The target is a PemK/MazF family toxin from the rotifer Rotaria sordida, and the sequence used here may be just one domain of the protein. Its binding site consists mostly of loops, with a single strand residue among them. The binder is a nanobody.

Target sequence: MRAKISIKHIYAAGDLATMFIYNLGKKLRPVVILSSSMHNKLRGARLIIAPLSSKPSNTALHQFAINPTDTLYEQVLKQKSNILFDYSAMIPPSYVKPTYDGLNEATLEATLIWWRWCINSILVAD

Starting nanobody: QVQLVESGGGLVQAGGSLRLSCTASGRTFDIVLVAWFRQAPGKERDRVSAINPEDGNTWYHDSVKGRFTISRDNAKNTVYLQMNSLKPEDTAVYYCAALTREDYRYRKPYRYWGQGTQVTVSS

Predicted starting complex, target first:
């Protein structure tokens, strides 16, 4: 089985993707797409993503834990992982590749609620 | 518009090996995940292994890790499951299933299934 044509992929919130880091490493890093498909389909739109890490969190500000069972097909996550909202970024879609897995509906809803709380805590006036 | 045909099942002694094949036809360029499931009589269907044909990423159920290997030959539109060190508890009908880009987009379960192939492991 193979894809014969590279078609422009439209990412949706909750999608899991992989990201190449060219500067210092050759490791693919899992990320979750936080921006909606309505935003992501706009010409020139950047994706808002957050990386995932399975490392124990000693600096667990603005993180949300998920398990492989919180994904649609259990294809990408091999163990419990944390969504690192404080390391979120706006990136071009060309920086990621689709995995064809994503958060299930309940986990996506919880992720976006937690993301909103994280944004609010960051944007609070001093 | 995807058809899947399994082959390679049969009867084997415990400790033996079998290789299952799943050949896809039709709109094979739409396939983004291929999985092997198995179902013993009276049991629920369980996912055994899966592969993303595009990037080669694999998944294994803990009960088969180290014994089973999933692989692909994209030129032949075929996915293989090499089953080694077979145990009586591996006895089941094995099904090949495919997920298309459309299925993923609409968050659907695996839609396309083969007819199944019987694997029987005797002690």
């Amino acid at each position: 089985m193979r894809a014969k044509i590279s078609i422009k992929h439209i990412y949706a919130a909750g999608d899991l993707a992989t990201m190449f880091i060219y500067n210092l490493g050759k490791k693919l890093r899992p990320v979750v797409i936080l921006s909606s498909s309505m935003h992501n389909k706009l010409r020139g739109a950047r994706l808002i993503i957050a990386p995932l890490s399975s490392k124990p969190s000693n600096t667990a500000l603005h993180q949300f834990a998920i398990n492989p069972t919180d994904t649609l097909y259990e294809q990408v996550l091999k163990q419990k992982s944390n969504i690192l909202f404080d390391y979120s970024a706006m990136i071009p879609p060309s920086y990621v590749k689709p995995t064809y897995d994503g958060l299930n509906e309940a986990t996506l809803e919880a992720t976006l609620i937690w993301w909103r709380w994280c944004i609010n805590s960051i944007l609070v006036a001093d | 518009q995807v058809q899947l045909v399994e082959s390679g099942g049969g009867l084997v002694q415990a400790g033996g090996s079998l290789r299952l094949s799943c050949t896809a036809s039709g709109r094979t360029f739409d396939i983004v995940l291929v999985a092997w499931f198995r179902q013993a009589p009276g049991k629920e269907r369980d996912r055994v292994s899966a592969i993303n044909p595009e990037d080669g990423n694999t998944w294994y159920h803990d009960s088969v890790k180290g014994r089973f290997t999933i692989s692909r030959d994209n030129a032949k539109n075929t996915v293989y499951l090499q089953m080694n060190s077979l145990k009586p508890e591996d006895t089941a009908v094995y099904y090949c299933a495919a997920l298309t880009r459309e299925d993923y987009r609409y968050r659907k379960p695996y839609r396309y299934w083969g007819q199944g192939t019987q694997v029987t492991v005797s002690s």

Every structure and every change in binding described here comes from computation, with nothing measured in the lab. Residues are numbered sequentially along each chain, so nanobody positions do not follow an antibody numbering scheme.

On the target, the site takes in A12, A13 and the strand residue D15, a stretch from L72 to K78, and another from T99 to G102. In the starting model, the nanobody's framework R47 and its CDR2 hydrogen bond to the second of these segments, CDR3 reaches D15, Y73 and Y100, and several residues lie against the target's N-terminus. Each round makes substitutions in the nanobody and compares the result with the reference, meaning the best design so far.

Round 1 tries I31->R + N52->E + T58->Y, and the variant is predicted to bind far worse. In the reference, I31 in CDR1 rests against the target's M1. In CDR2, N52 grazes target Q75, T99 and Y100, while the backbone of T58 hydrogen bonds to target K78. The variant cannot be placed reliably on the target, so there are no new contacts to read. Added charge or added bulk could be responsible, and no one substitution can be singled out.

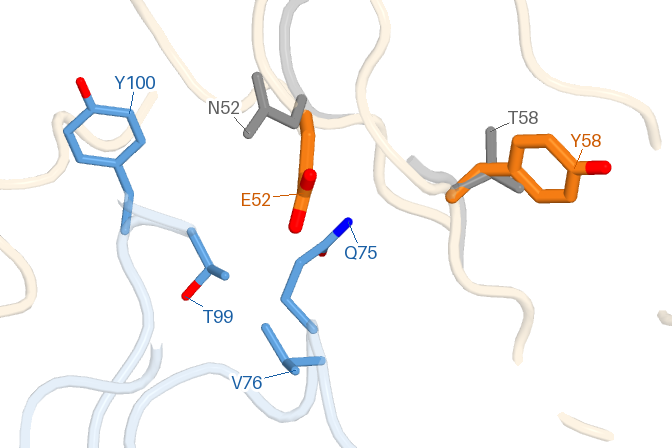
N52->E and T58->Y near target Q75, V76, T99 and Y100, with the variant laid onto the earlier pose, old side chains in gray, new ones in orange and target residues in blue. In every panel, a dashed line is a polar contact in that particular model; some don't hold up in repeat predictions, and the text doesn't count them.

Round 2 makes D103->E + Y104->D in CDR3, and the modelled interaction gets much weaker. D103 only brushes the target's Y73, but Y104 hydrogen bonds to target D15 and lays its ring against Y100 and D101. Again, no trustworthy complex emerges. An aspartate at 104 would remove the ring and put a negative charge beside acidic target residues, a plausible cause, although the change at 103 may contribute.

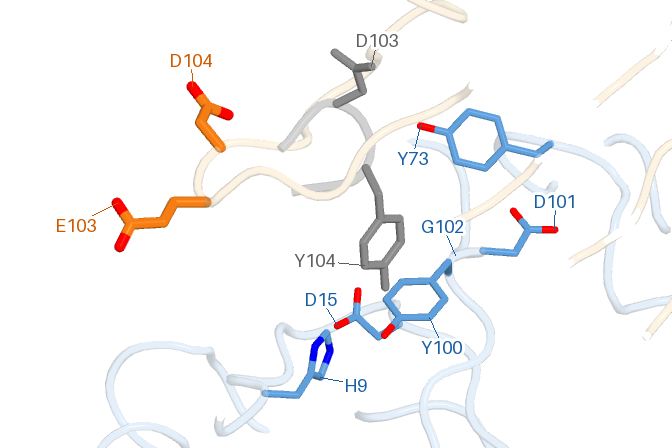
Y104->D and D103->E laid onto the earlier pose, with target D15, Y73, Y100 and D101.

In round 3, Y104->R alone underperforms in silico by a wide margin. Arginine might seem a natural partner for the target's D15 and D101, yet the variant finds no dependable binding position. Since this is the only substitution, the result suggests that a flexible, positive side chain cannot stand in for the ring that lies against target Y100.

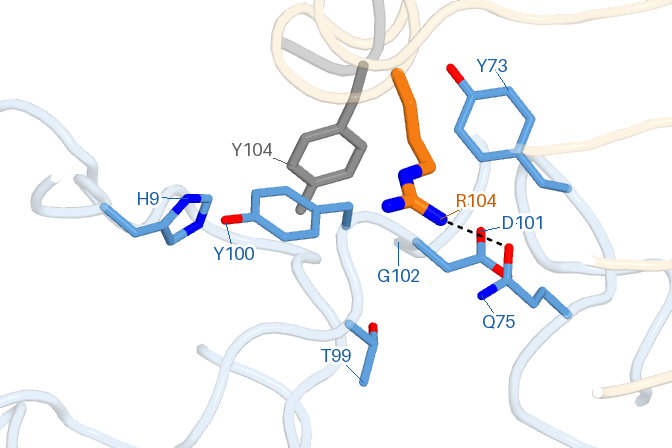
Y104->R among target H9, Y73, Y100 and D101.

Round 4 pairs N57->D + Y104->F, and this design is expected to be a stronger binder. In CDR2, N57 hydrogen bonds to the target's Q75 through both its backbone and its side chain. D57 keeps the backbone bond and trades the other for a salt bridge with target K78. F104 gives up the hydrogen bond to target D15 but lies against D15, Y100 and D101, so the hydroxyl appears dispensable here. The salt bridge is an appealing explanation for the gain, though the two substitutions are not tested separately. Both carry forward into the new reference.

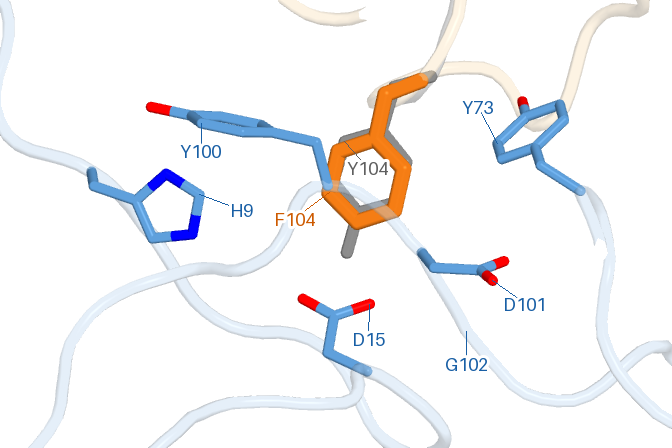
Y104->F with target H9, D15, Y73, Y100 and D101.

With D57->Y in round 5, the nanobody is predicted to bind much worse. The salt bridge to target K78 and the backbone bond to Q75 disappear, and the tyrosine merely skims target T99. The damage spreads: nanobody L33 leaves target Y73 and Q75, and T58 loses its backbone bond to K78, while R107 picks up a contact with target G14. A small acidic residue at 57 seems to help hold this side of the interface in place.

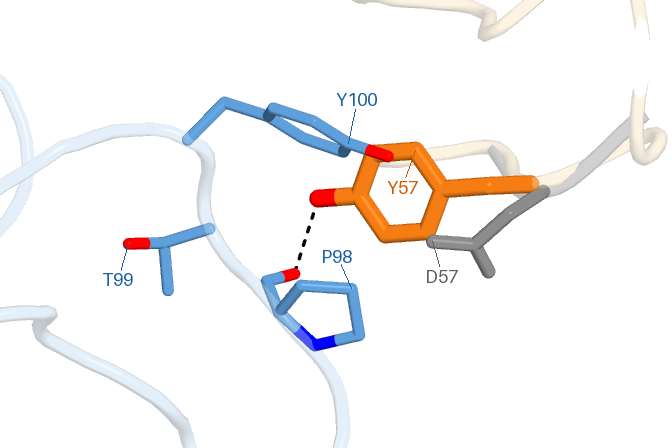
D57->Y near target P98, T99 and Y100, with the old binder laid onto the new pose.

Round 6 combines N52->L + D57->S + F104->Y, and the modelled interaction gets weaker. L52 sits against target Q75, T99 and Y100, which the asparagine hardly reached, and Y104 restores the hydrogen bond to target D15 and also touches H9. Nanobody E54 gains a hydrogen bond to target Y100. However, S57 makes no lasting contact, T58 lets go of target K78, and R101 no longer rests on target Y100. The new contacts apparently fail to make up for those lost, notably around K78.

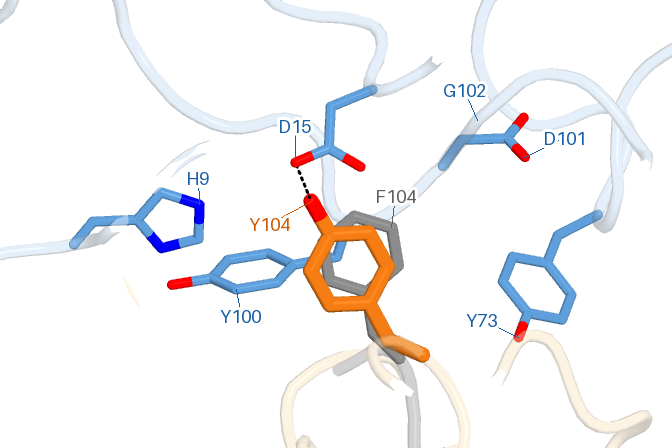
F104->Y alongside target H9, D15, Y100 and D101.

Round 7 changes CDR3 with R101->Y + F104->H, giving what is expected to be a far weaker binder. R101 lies along the target's Y100 and hydrogen bonds to it. Its replacement contacts target I7, H9 and Y100 and bonds to the backbone of I10. The smaller, more polar H104 keeps only Y100, losing target D15 and D101. Over in CDR2, D57 parts from target Q75 and K78, which suggests that one or both substitutions shift how the whole nanobody sits.

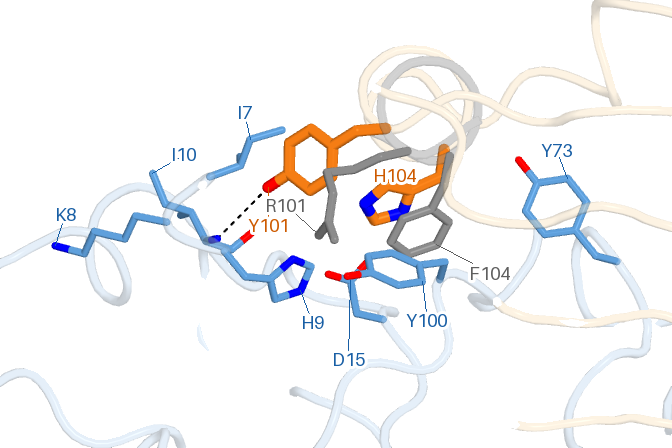
F104->H and R101->Y with target I7, H9, I10, D15 and Y100.

In round 8, R27->E + D55->E + R101->N strongly underperforms in silico. Position 27 in CDR1 stays clear of the target either way, and E55 in CDR2 gains only a faint touch on target K97. The clearest local change is at 101, where asparagine scarcely reaches the target's Y100. Nanobody R47 also loses its bond to the backbone of target E74, and D57 its bond to Q75. Shortening the arginine is a likely culprit, but it is not isolated.

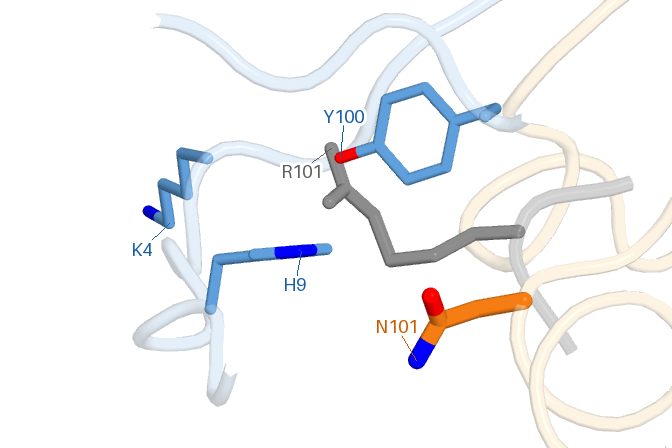
R101->N near target K4, H9 and Y100.

Round 9 tests F29->E in CDR1, and the design is predicted to bind better. In the current reference, F29 only grazes the target's R2 and A3, and E29 is just as loosely associated with R2 and K4. Direct contacts therefore do not explain the gain. One possibility is that a negative charge suits the basic N-terminus of the target even without a salt bridge. E29 joins the reference.

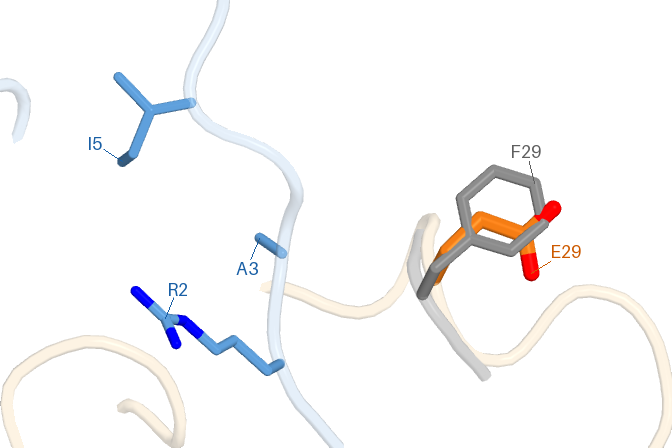
F29->E beside target R2, A3 and I5.

N52->L, on its own in round 10, makes the modelled interaction weaker. The leucine settles against target T99 and Y100, and nanobody E54, W59 and N77 gain contacts with target Y100, Q75 and R2, respectively. Yet D57 loses its backbone bond to target Q75 and its salt bridge with K78. Filling the space at 52 with a hydrophobic group seems to pull CDR2 away from a more valuable interaction, which may also be part of the story in round 6.

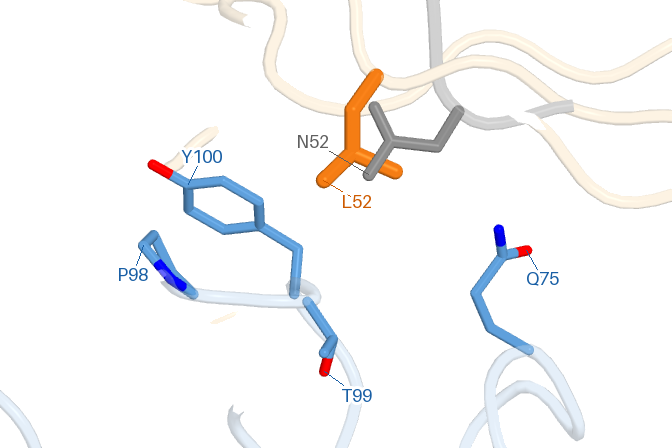
N52->L with target Q75, P98, T99 and Y100.

Round 11 alters CDR2 with E54->D + D57->I, and the result is expected to be a much weaker binder. Position 54 is marginal before and after, moving from the fringe of target A3 and Y100 to that of R2. I57 retains the backbone bond to target Q75 but has no charge to offer K78, and nanobody R47 loses its hydrogen bond to Q75. Added CDR3 contacts with target Y73 and A13 do not compensate. This fits the idea that the acidic side chain at 57 matters beyond its backbone.

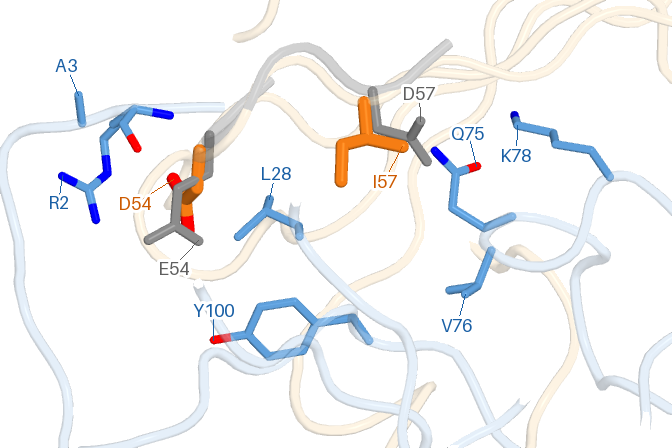
D57->I and E54->D with target R2, A3, Q75, K78 and Y100.

Round 12 introduces V32->L + T58->S + D103->L, one in each CDR, and falls far below the reference in silico. Beforehand, V32 nestles against the target's Y100, the T58 backbone bonds to K78, and D103 lies at the edge of Y73. Afterwards, the complex is too uncertain to interpret. A larger residue at 32 might crowd Y100, or losing the aspartate might reshape CDR3, but these remain guesses.

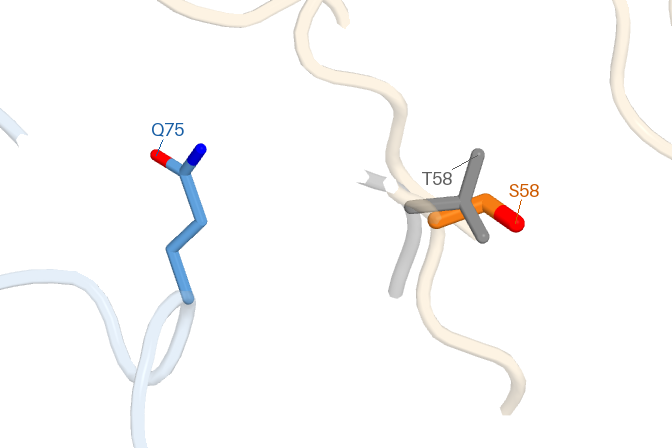
T58->S near target Q75.

For A50->N + F104->Y + Y110->F in round 13, the prediction is much worse binding, even though each new side chain adds contacts. In CDR2, N50 hydrogen bonds to target Q75 and the backbone of Y73, where alanine only brushed Q75. In CDR3, Y104 bonds to target D15 and the backbone of D101 and trades contact with L72 for Y73, and F110 closes in on Y73. Meanwhile, nanobody R47 loses its bonds to target E74 and Q75, and W59 its bond to E74. N50 may be competing with R47 for the same loop and disrupting a better arrangement.

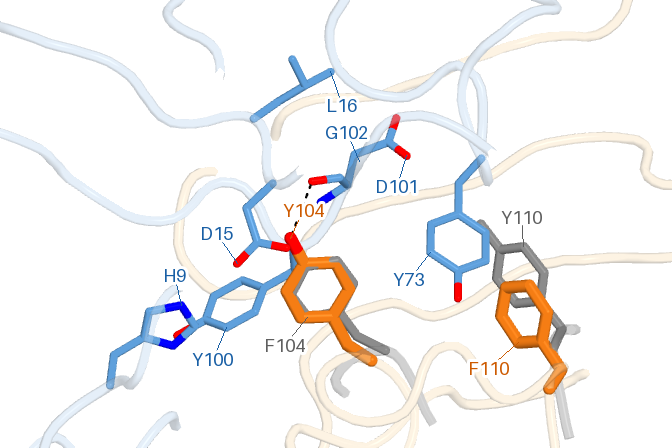
F104->Y and Y110->F with target D15, Y73, Y100 and D101.

Round 14 brings D57->R + D103->W + R107->K, and the modelled interaction weakens sharply, with no credible placement on the target. R57 would set a positive charge against the target's K78, in place of a salt bridge. Tryptophan adds considerable bulk at 103, near target Y73. Lysine keeps the charge at 107 but may not reproduce the way arginine pairs with target D15 and rests on L72. Any of these could contribute.

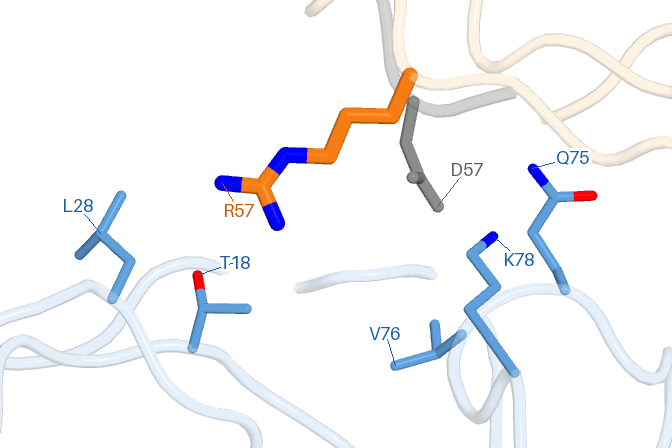
D57->R laid onto the earlier pose, near target Q75, V76 and K78.

In round 15, L99->V in CDR3 leaves predicted binding essentially unchanged. Valine contacts the target's Y73 just as leucine does. Nanobody F104 and Y110 also come to rest on Y73, and R107 bonds to the backbone of target A13, with no net benefit. Either aliphatic residue seems adequate here, and the reference keeps L99.

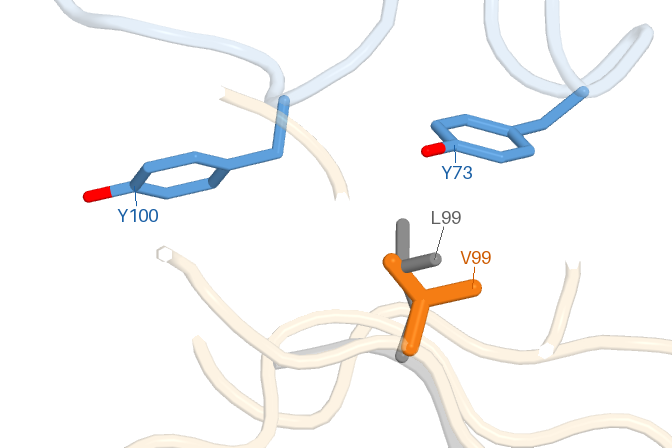
L99->V with target Y73 and Y100.

Round 16 applies T58->E + K108->R + R111->Q, and the variant outperforms the reference in silico. E58 in CDR2 keeps the backbone bond to target K78, R108 in CDR3 keeps the backbone bond to target Y73, and position 111, also in CDR3, remains out of contact. These unchanged contacts do not account for the improvement. Extra negative charge near K78 might help, but no single substitution can take the credit. All three are kept.

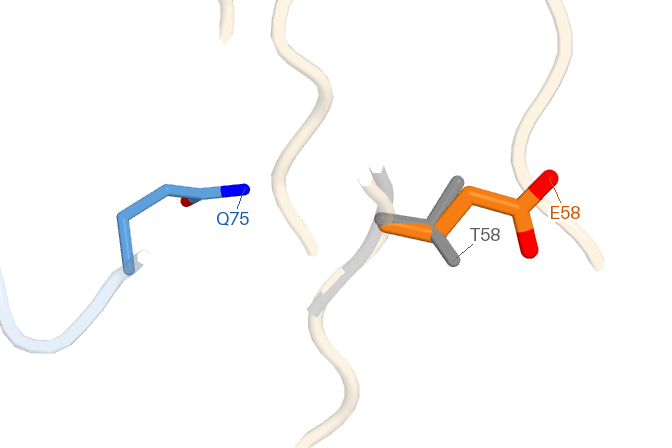
T58->E near target Q75.

That design is the best overall, carrying F29->E + N57->D + T58->E + Y104->F + K108->R + R111->Q. It is predicted to bind far better than the starting nanobody, and its interface is modelled with confidence.

Final nanobody: QVQLVESGGGLVQAGGSLRLSCTASGRTEDIVLVAWFRQAPGKERDRVSAINPEDGDEWYHDSVKGRFTISRDNAKNTVYLQMNSLKPEDTAVYYCAALTREDFRYRRPYQYWGQGTQVTVSS

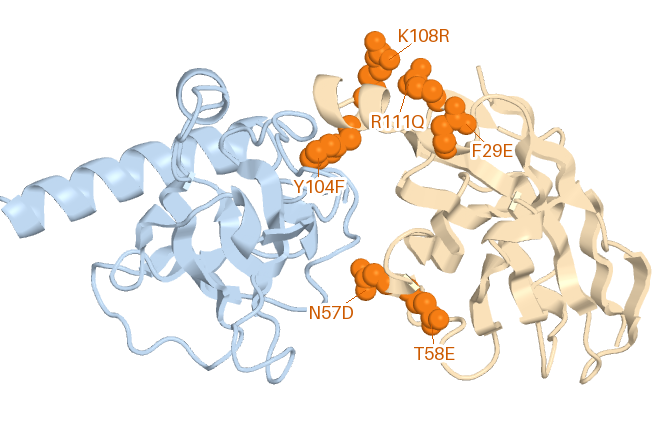
The whole final complex, with the target in pale blue, the nanobody in pale orange and side chains that differ from the start as orange spheres.

The predictions favor a binder that holds the target's L72 to K78 stretch and the patch around D15 and Y100 at once. Along that stretch, they favor an aspartate at nanobody position 57 to pair with target K78, with R47 and W59 hydrogen bonding to the loop and backbone bonds coming from 57, 58 and 108. Aliphatic side chains at 33 and 99 cover target Y73. On the other patch, the best design uses a phenyl ring at 104, V32 and the long R101 against target Y100, and R107 to pair with target D15. Glutamate is also favored over phenylalanine at 29, near the target's basic N-terminus.

The changes to avoid, on these predictions, are replacing the aspartate at 57, putting a charged residue in place of the ring at 104, and placing leucine at 52. Changes at 101 and 103 also deserve caution, though they are only tested in combination. Above all, extra contacts are not worth having when they cost the salt bridge to target K78 or the hydrogen bonds along target Y73 to Q75.